User: I have a 65-residue minibinder for a PepSY domain-containing protein from Planctomycetota. How does it sit on its target?

Starting design: MSVDDFDWKSPDAPDAVVIYLKKEGSKYSREQLYQAGLTAIEMARKAGLPEFHYAALKEFAEEIR

Target, possibly one domain of the full protein: MAAQKQEEKHPDHDKPVHPQMNGIVGEQVMHQLGQPSGLLRVQVRKLWEDRYRVNIFVGVDAACATVAHSYFLVVDGEGKIVASTPKITRKY

Predicted structure:
């Protein structure tokens, strides 16, 4: 039942937030990488099944955005990063 | 659609190919999908893309092999 729909206008269900897997994956990348100065966007794209591309956009504004980091990821059913290409290392 | 029709000047082309082949793959035989994957990897290499941009293509082709 959507009993939690009155919380902040999201019509949520009581199941896990796996439909928001992109958010989990993006947060894990940022946790390992650190947050760059001028972070504009963390773009997460599901390629297929449990494979993702994460692009980290930086710049002073959207007109000057560049991709500072790009990762191909394999994740598990909970969204934990199992493998990354290239390896994610802390830069910030 | 041919692998040659993707925009290989873009670093997004390898992922776009994988997405296409996964989405439309039922139109093609396993052999055709594998050969398309190999061709796309070669196109990415010829375009000078670093491996992490076409890592998904490599994994896709390995799954089909």
């Amino acid at each position: 039942m959507a009993a939690q729909k009155q919380e902040e206008k999201h019509p949520d269900h009581d199941k896990p937030v796996h439909p928001q897997m992109n958010g989990i994956v993006g947060e894990q990348v940022m946790h390992q990488l650190g947050q760059p100065s001028g972070l504009l966007r963390v773009q997460v794209r599901k390629l297929w099944e449990d494979r993702y591309r994460v692009n980290i956009f930086v710049g002073v504004d959207a007109a000057c955005a560049t991709v500072a980091h790009s990762y191909f990821l394999v994740v598990d059913g909970e969204g934990k990063i199992v493998a990354s290409t290239p390896k994610i290392t802390r830069k910030y | 659609m041919s692998v040659d029709d993707f925009d290989w000047k873009s670093p997004d082309a390898p992922d776009a190919v994988v997405i296409y082949l996964k989405k439309e793959g039922s139109k093609y035989s396993r052999e055709q999908l594998y050969q398309a994957g190999l061709t796309a990897i070669e196109m990415a290499r010829k375009a000078g893309l670093p491996e992490f941009h076409y890592a998904a293509l490599k994994e896709f082709a390995e799954e089909i092999r």

Advisor: It lays two helices across the target's strands. On binder helix 1, Asp15 and Ile19 rest against target Leu47, while Val18 and Lys22 meet target Trp48. On helix 3, Phe52 and His53 make backbone hydrogen bonds to target Arg53, and Ala55, Ala56 and Glu59 cover target Phe72. Salt bridges link binder Asp15 to target Arg53, and binder Glu59 and Glu63 to target Arg51.

All structures and binding effects here are computed, and confirming them would take experiments. Each design is compared with its parent, the best design up to that point.

User: What does tyrosine in place of the binder's Phe52 do?

Advisor: Besides its backbone bond, Phe52 lies against target Ser70, Thr85 and Pro86. With tyrosine, predicted affinity is about the same, so the parent stays. The new ring keeps all those contacts, and its hydroxyl appears to add nothing useful.

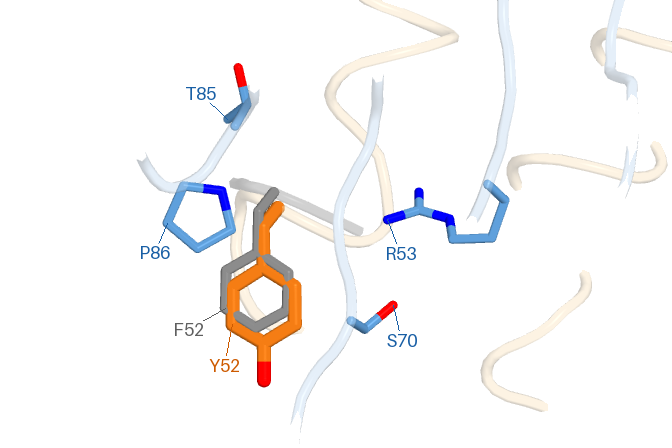
Tyrosine (orange) in place of Phe52 (gray), with target Arg53, Ser70, Thr85 and Pro86 in blue. Dashes in these pictures mark polar contacts in a single prediction; a bond that most other predictions lack is treated as absent in the text.

User: And valine in place of Ala55?

Advisor: This binder alanine points its methyl group at target Phe72 and Thr85. The design underperforms badly in silico. Valine reaches the same residues, but its branched side chain may crowd a tight space, and it is less suited to a helix.

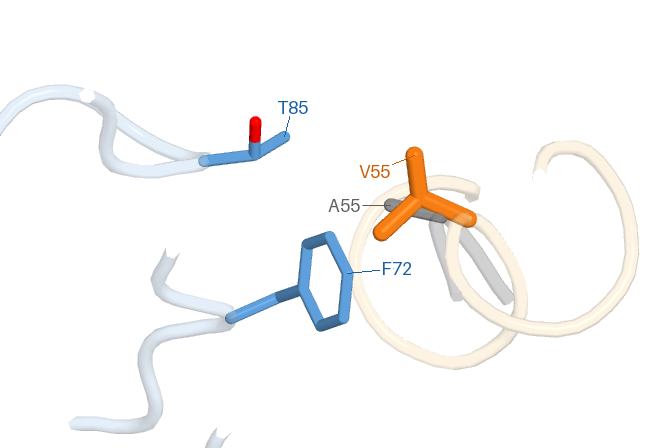
Valine in place of Ala55, beside target Phe72 and Thr85.

User: What about isoleucine in place of Val3?

Advisor: Val3 sits in a binder loop and has no lasting contact with the target. Predicted affinity is essentially unchanged. Isoleucine makes none either, so its extra carbon probably has nothing to bury against.

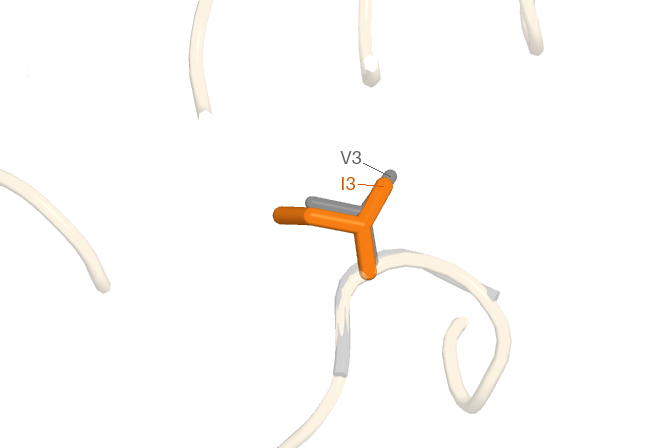
Isoleucine in place of Val3, with no target residue near enough to draw.

User: How does glycine in place of Asp15 fare?

Advisor: Binder Asp15 touches target Leu47 and pairs with the positive charge of target Arg53. Predicted affinity is far lower with glycine, and no reliable bound arrangement emerges. Removing the side chain rules out the salt bridge, and glycine's flexibility may also loosen helix 1.

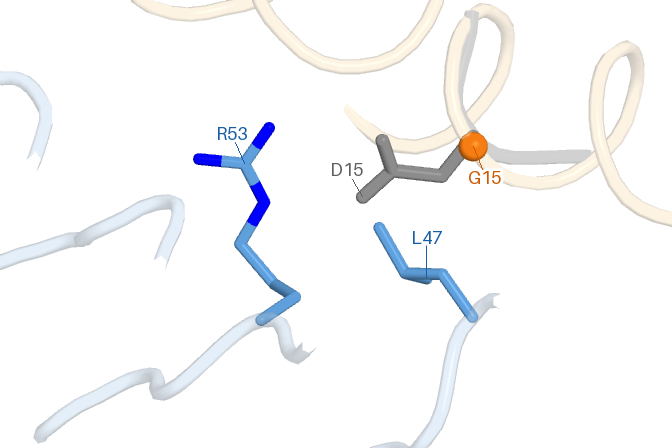
Glycine in place of Asp15, overlaid on the parent's pose with target Leu47 and Arg53.

User: And glutamine in place of Asp15?

Advisor: The same contacts with target Leu47 and Arg53 are involved. This design underperforms by a wide margin in silico, and its placement on the target is uncertain. Glutamine is polar and comfortable in a helix, so the result suggests that aspartate's charge, its shorter reach or both matter here.

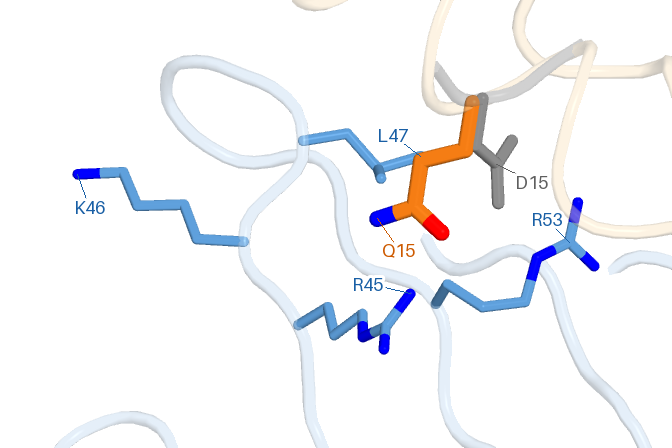
Glutamine in place of Asp15, overlaid on the parent's pose with target Arg45, Lys46, Leu47 and Arg53.

User: What happens with tryptophan in place of Phe60?

Advisor: Phe60, on binder helix 3, only grazes target Trp48. The change lowers predicted affinity. Tryptophan actually makes fuller contact with Trp48, so the contacts do not explain the loss.

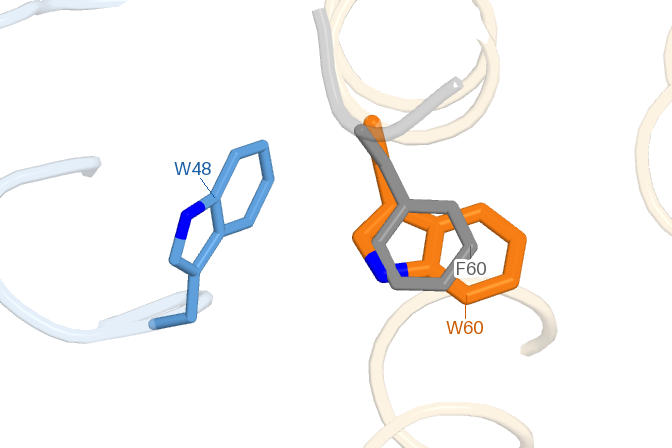
Tryptophan in place of Phe60, next to target Trp48.

User: How about glycine in place of Ala55?

Advisor: This removes the binder methyl that meets target Phe72 and Thr85. Predicted affinity is much lower, and the binder has no dependable position on the target. The methyl probably fills a small space, while alanine also steadies the helix better than glycine.

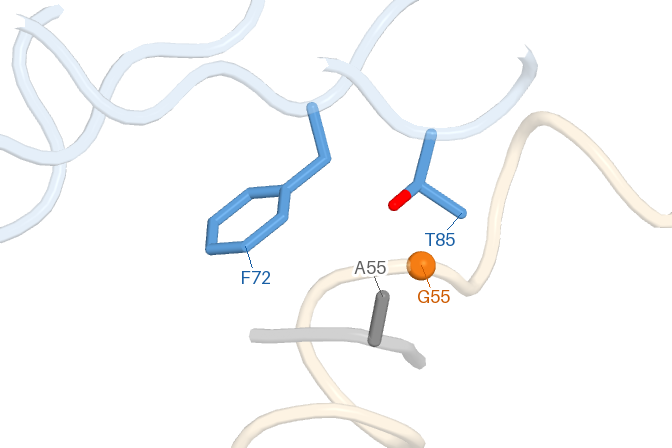
Glycine in place of Ala55, with target Phe72 and Thr85.

User: What does isoleucine in place of Lys58 do?

Advisor: Lys58 is on binder helix 3 but does not consistently touch the target. In silico, the design is about level with the parent. Isoleucine also stays clear of the interface, which likely explains why trading a charge for a hydrophobic group matters little.

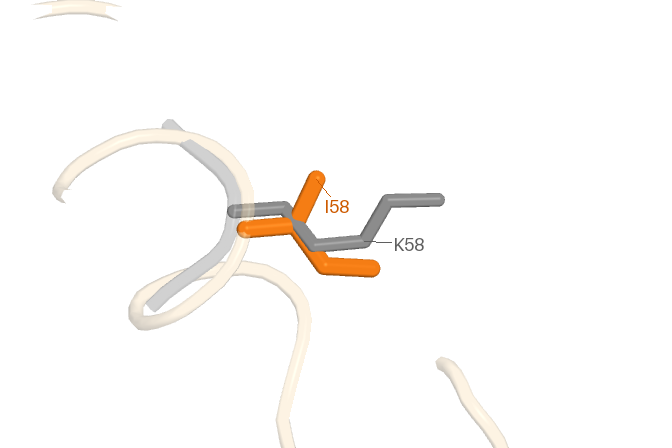
Isoleucine in place of Lys58, with no target residue close enough to show.

User: And valine in place of Ile19?

Advisor: Ile19, on binder helix 1, leans on target Leu47. Predicted affinity hardly moves, and the parent is retained. Valine still reaches Leu47, although binder Glu59 loses contact with target Trp48. A slightly smaller hydrophobic side chain seems sufficient here.

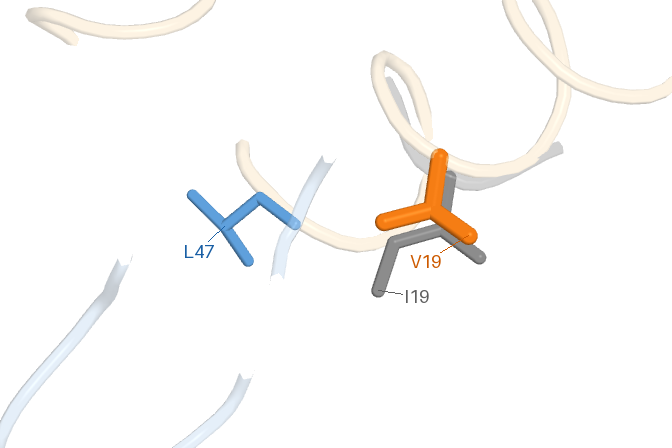
Valine in place of Ile19, beside target Leu47.

User: What about arginine in place of Ala56?

Advisor: Binder Ala56 nestles against target Trp48 and Phe72. With arginine, the design underperforms severely in silico and cannot be placed with confidence. A long, charged side chain probably does not fit by those rings, and nearby target Arg51 may repel it.

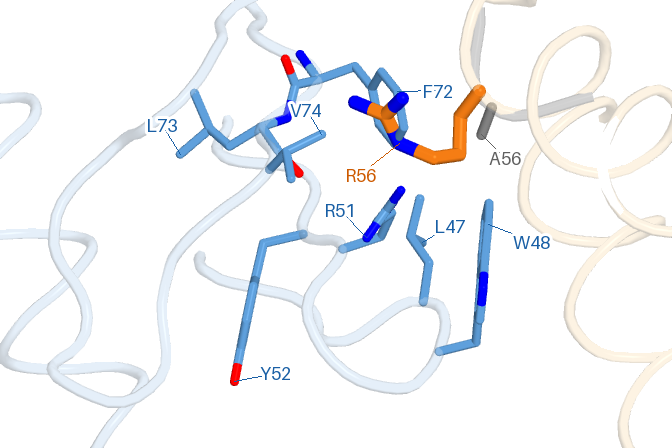
Arginine in place of Ala56, overlaid on the parent's pose with target residues including Trp48, Arg51 and Phe72.

User: How does serine in place of Glu63 fare?

Advisor: Binder Glu63 forms a salt bridge with target Arg51 but also lies near the like charge of target Glu49. Predicted affinity is lower with serine. It holds no steady target contact, though binder Lys22 gains a salt bridge to Glu49. Losing the Arg51 pairing seems to outweigh that gain and any relief from repulsion.

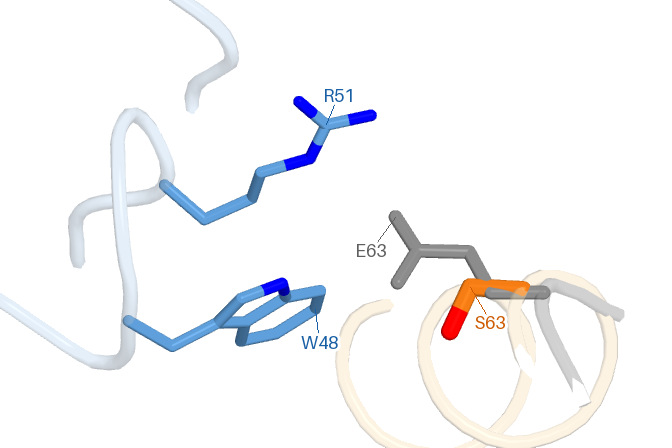
Serine in place of Glu63, with target Trp48 and Arg51.

User: And serine in place of Ala55?

Advisor: This adds a hydroxyl to the binder methyl facing target Phe72 and Thr85. The design underperforms in silico. Serine keeps both contacts, but binder Phe52 slips off Thr85 and binder Ala56 off target Trp48. A polar group may disturb the close fit, though less than valine's bulk or glycine's missing side chain does.

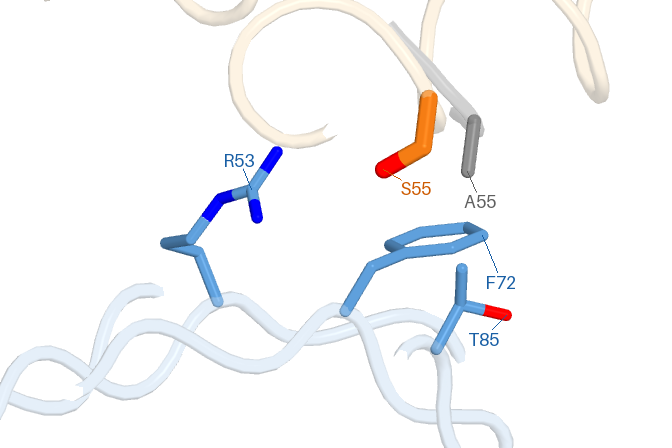
Serine in place of Ala55, with target Arg53, Phe72 and Thr85.

User: What happens with proline in place of Lys22?

Advisor: Lys22, on binder helix 1, lies along target Trp48. Proline gives a far lower predicted affinity and leaves the binding arrangement unresolved. It cannot donate a backbone hydrogen bond, so it likely distorts the helix as well as removing lysine's contact.

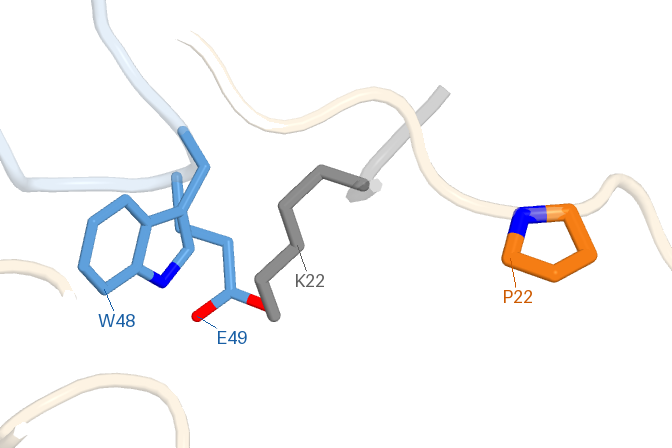
Proline in place of Lys22, overlaid on the parent's pose with target Trp48 and Glu49.

User: How about glutamine in place of Glu59?

Advisor: Binder Glu59 touches target Trp48 and Phe72 and forms a salt bridge with target Arg51. This design outperforms the parent in silico and takes over that role. Glutamine keeps both ring contacts and hydrogen-bonds to Arg51, while binder Lys22 gains a salt bridge to target Glu49. A neutral amide may cost less to bury beside aromatic rings than a charge does. The Lys22 bridge could help, but it also appears in designs that underperform.

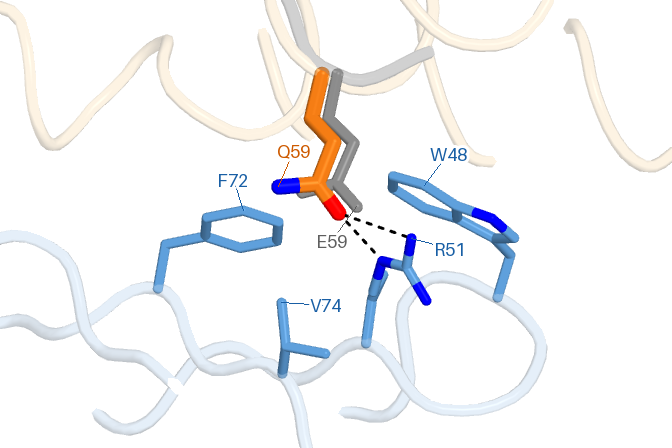
Glutamine in place of Glu59, with target Trp48, Arg51, Phe72 and Val74.

User: What does proline in place of Asp12 do?

Advisor: In the parent, which now carries Gln59, Asp12 on binder helix 1 makes a salt bridge with target Arg45. Predicted affinity is much lower after the change. Proline only brushes Arg45. The lost charge pair may contribute, as may proline's constraint on the backbone, and this design cannot separate the two.

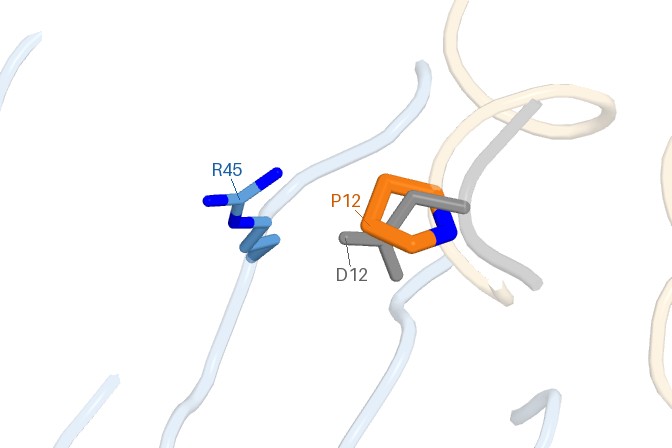
Proline in place of Asp12 near target Arg45, with the parent overlaid on the variant's pose.

User: And serine in place of Asp15?

Advisor: Binder Asp15 still meets target Leu47 and pairs with target Arg53. In silico, serine underperforms heavily, with no trustworthy bound position. Glycine, glutamine and serine differ in size but are all uncharged, which points to the salt bridge as the likely requirement.

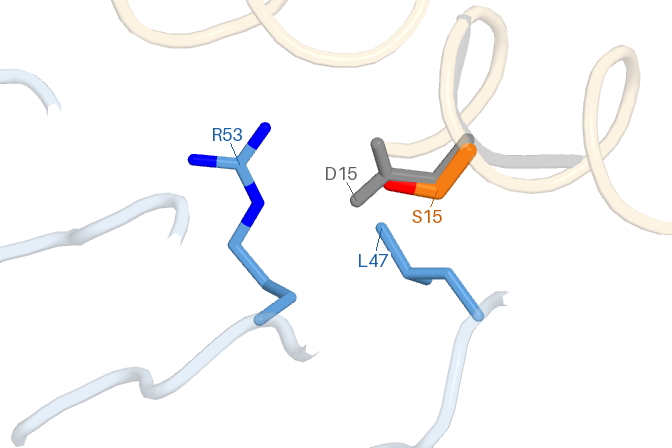
Serine in place of Asp15, overlaid on the parent's pose with target Leu47 and Arg53.

User: What about tyrosine in place of His53?

Advisor: Binder His53 makes a backbone hydrogen bond to target Arg53. Predicted affinity is higher with tyrosine, so Tyr53 joins Gln59 in the new parent. The backbone bond persists, and the larger ring now rests on target Ser70, plausibly the source of the gain. Binder Asp12 loses its salt bridge to target Arg45, suggesting that this pair is dispensable and that proline's cost there has more to do with the backbone.

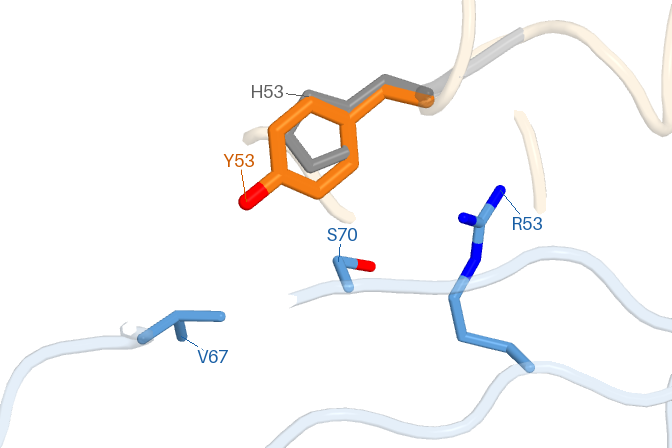
Tyrosine in place of His53, with target Arg53, Val67 and Ser70.

User: How does glutamine in place of Phe60 fare?

Advisor: In this parent, binder Phe60 sits against target Trp48. The design underperforms in silico, so phenylalanine stays. Glutamine makes only glancing contact with Trp48, probably because a flexible polar chain cannot replace the ring's broad hydrophobic surface.

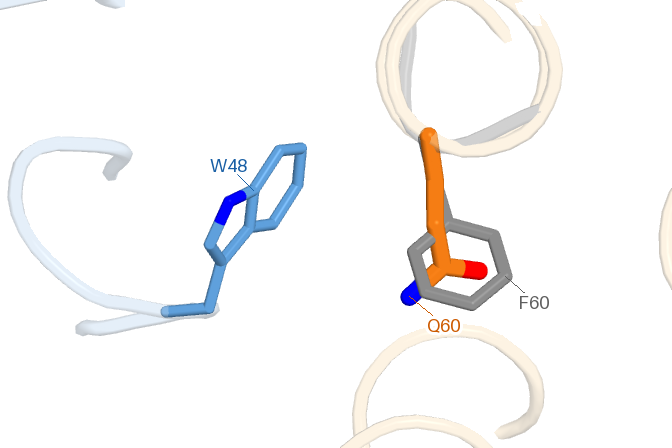
Glutamine in place of Phe60, beside target Trp48.

User: Which design is best overall?

Advisor: It is the one with glutamine in place of Glu59 and tyrosine in place of His53. It far outperforms the starting design in silico, and its interface is predicted with confidence.

Its sequence: MSVDDFDWKSPDAPDAVVIYLKKEGSKYSREQLYQAGLTAIEMARKAGLPEFYYAALKQFAEEIR

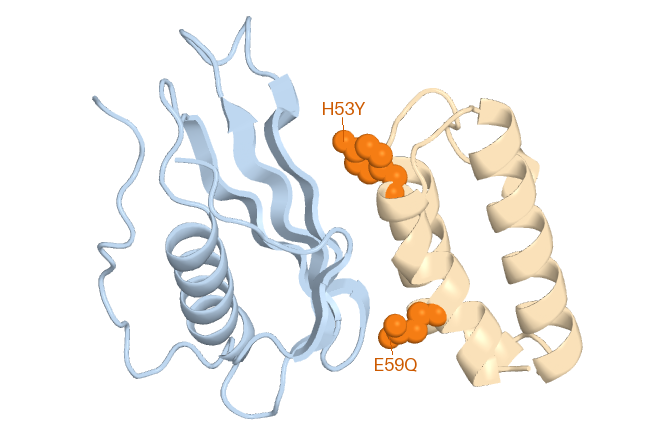
The whole complex, with the target pale blue, the binder pale orange, and the changed side chains Tyr53 and Gln59 as orange spheres.

User: What does this target want from a binder?

Advisor: The predictions favor two intact helices covering target Leu47, Trp48 and Phe72, with polar partners for the neighbouring arginines. On binder helix 1, that means aspartate at 15 for target Arg53, hydrophobic residues at 18 and 19, and a lysine at 22 that reaches target Trp48 and Glu49.

On binder helix 3, they favor aromatic rings near target Ser70, with phenylalanine or tyrosine at 52 and tyrosine at 53. Alanines at 55 and 56 allow a close approach to target Phe72. Target Arg51 is best served by neutral glutamine at 59 and charged glutamate at 63, while phenylalanine at 60 suits target Trp48 better than tryptophan or glutamine does.

The substitutions at binder positions 3 and 58, off the interface, make little predicted difference. The predictions argue against removing the charge at 15 or 63, putting proline at 12 or 22, making 55 smaller, larger or polar, and placing a long, charged side chain at 56.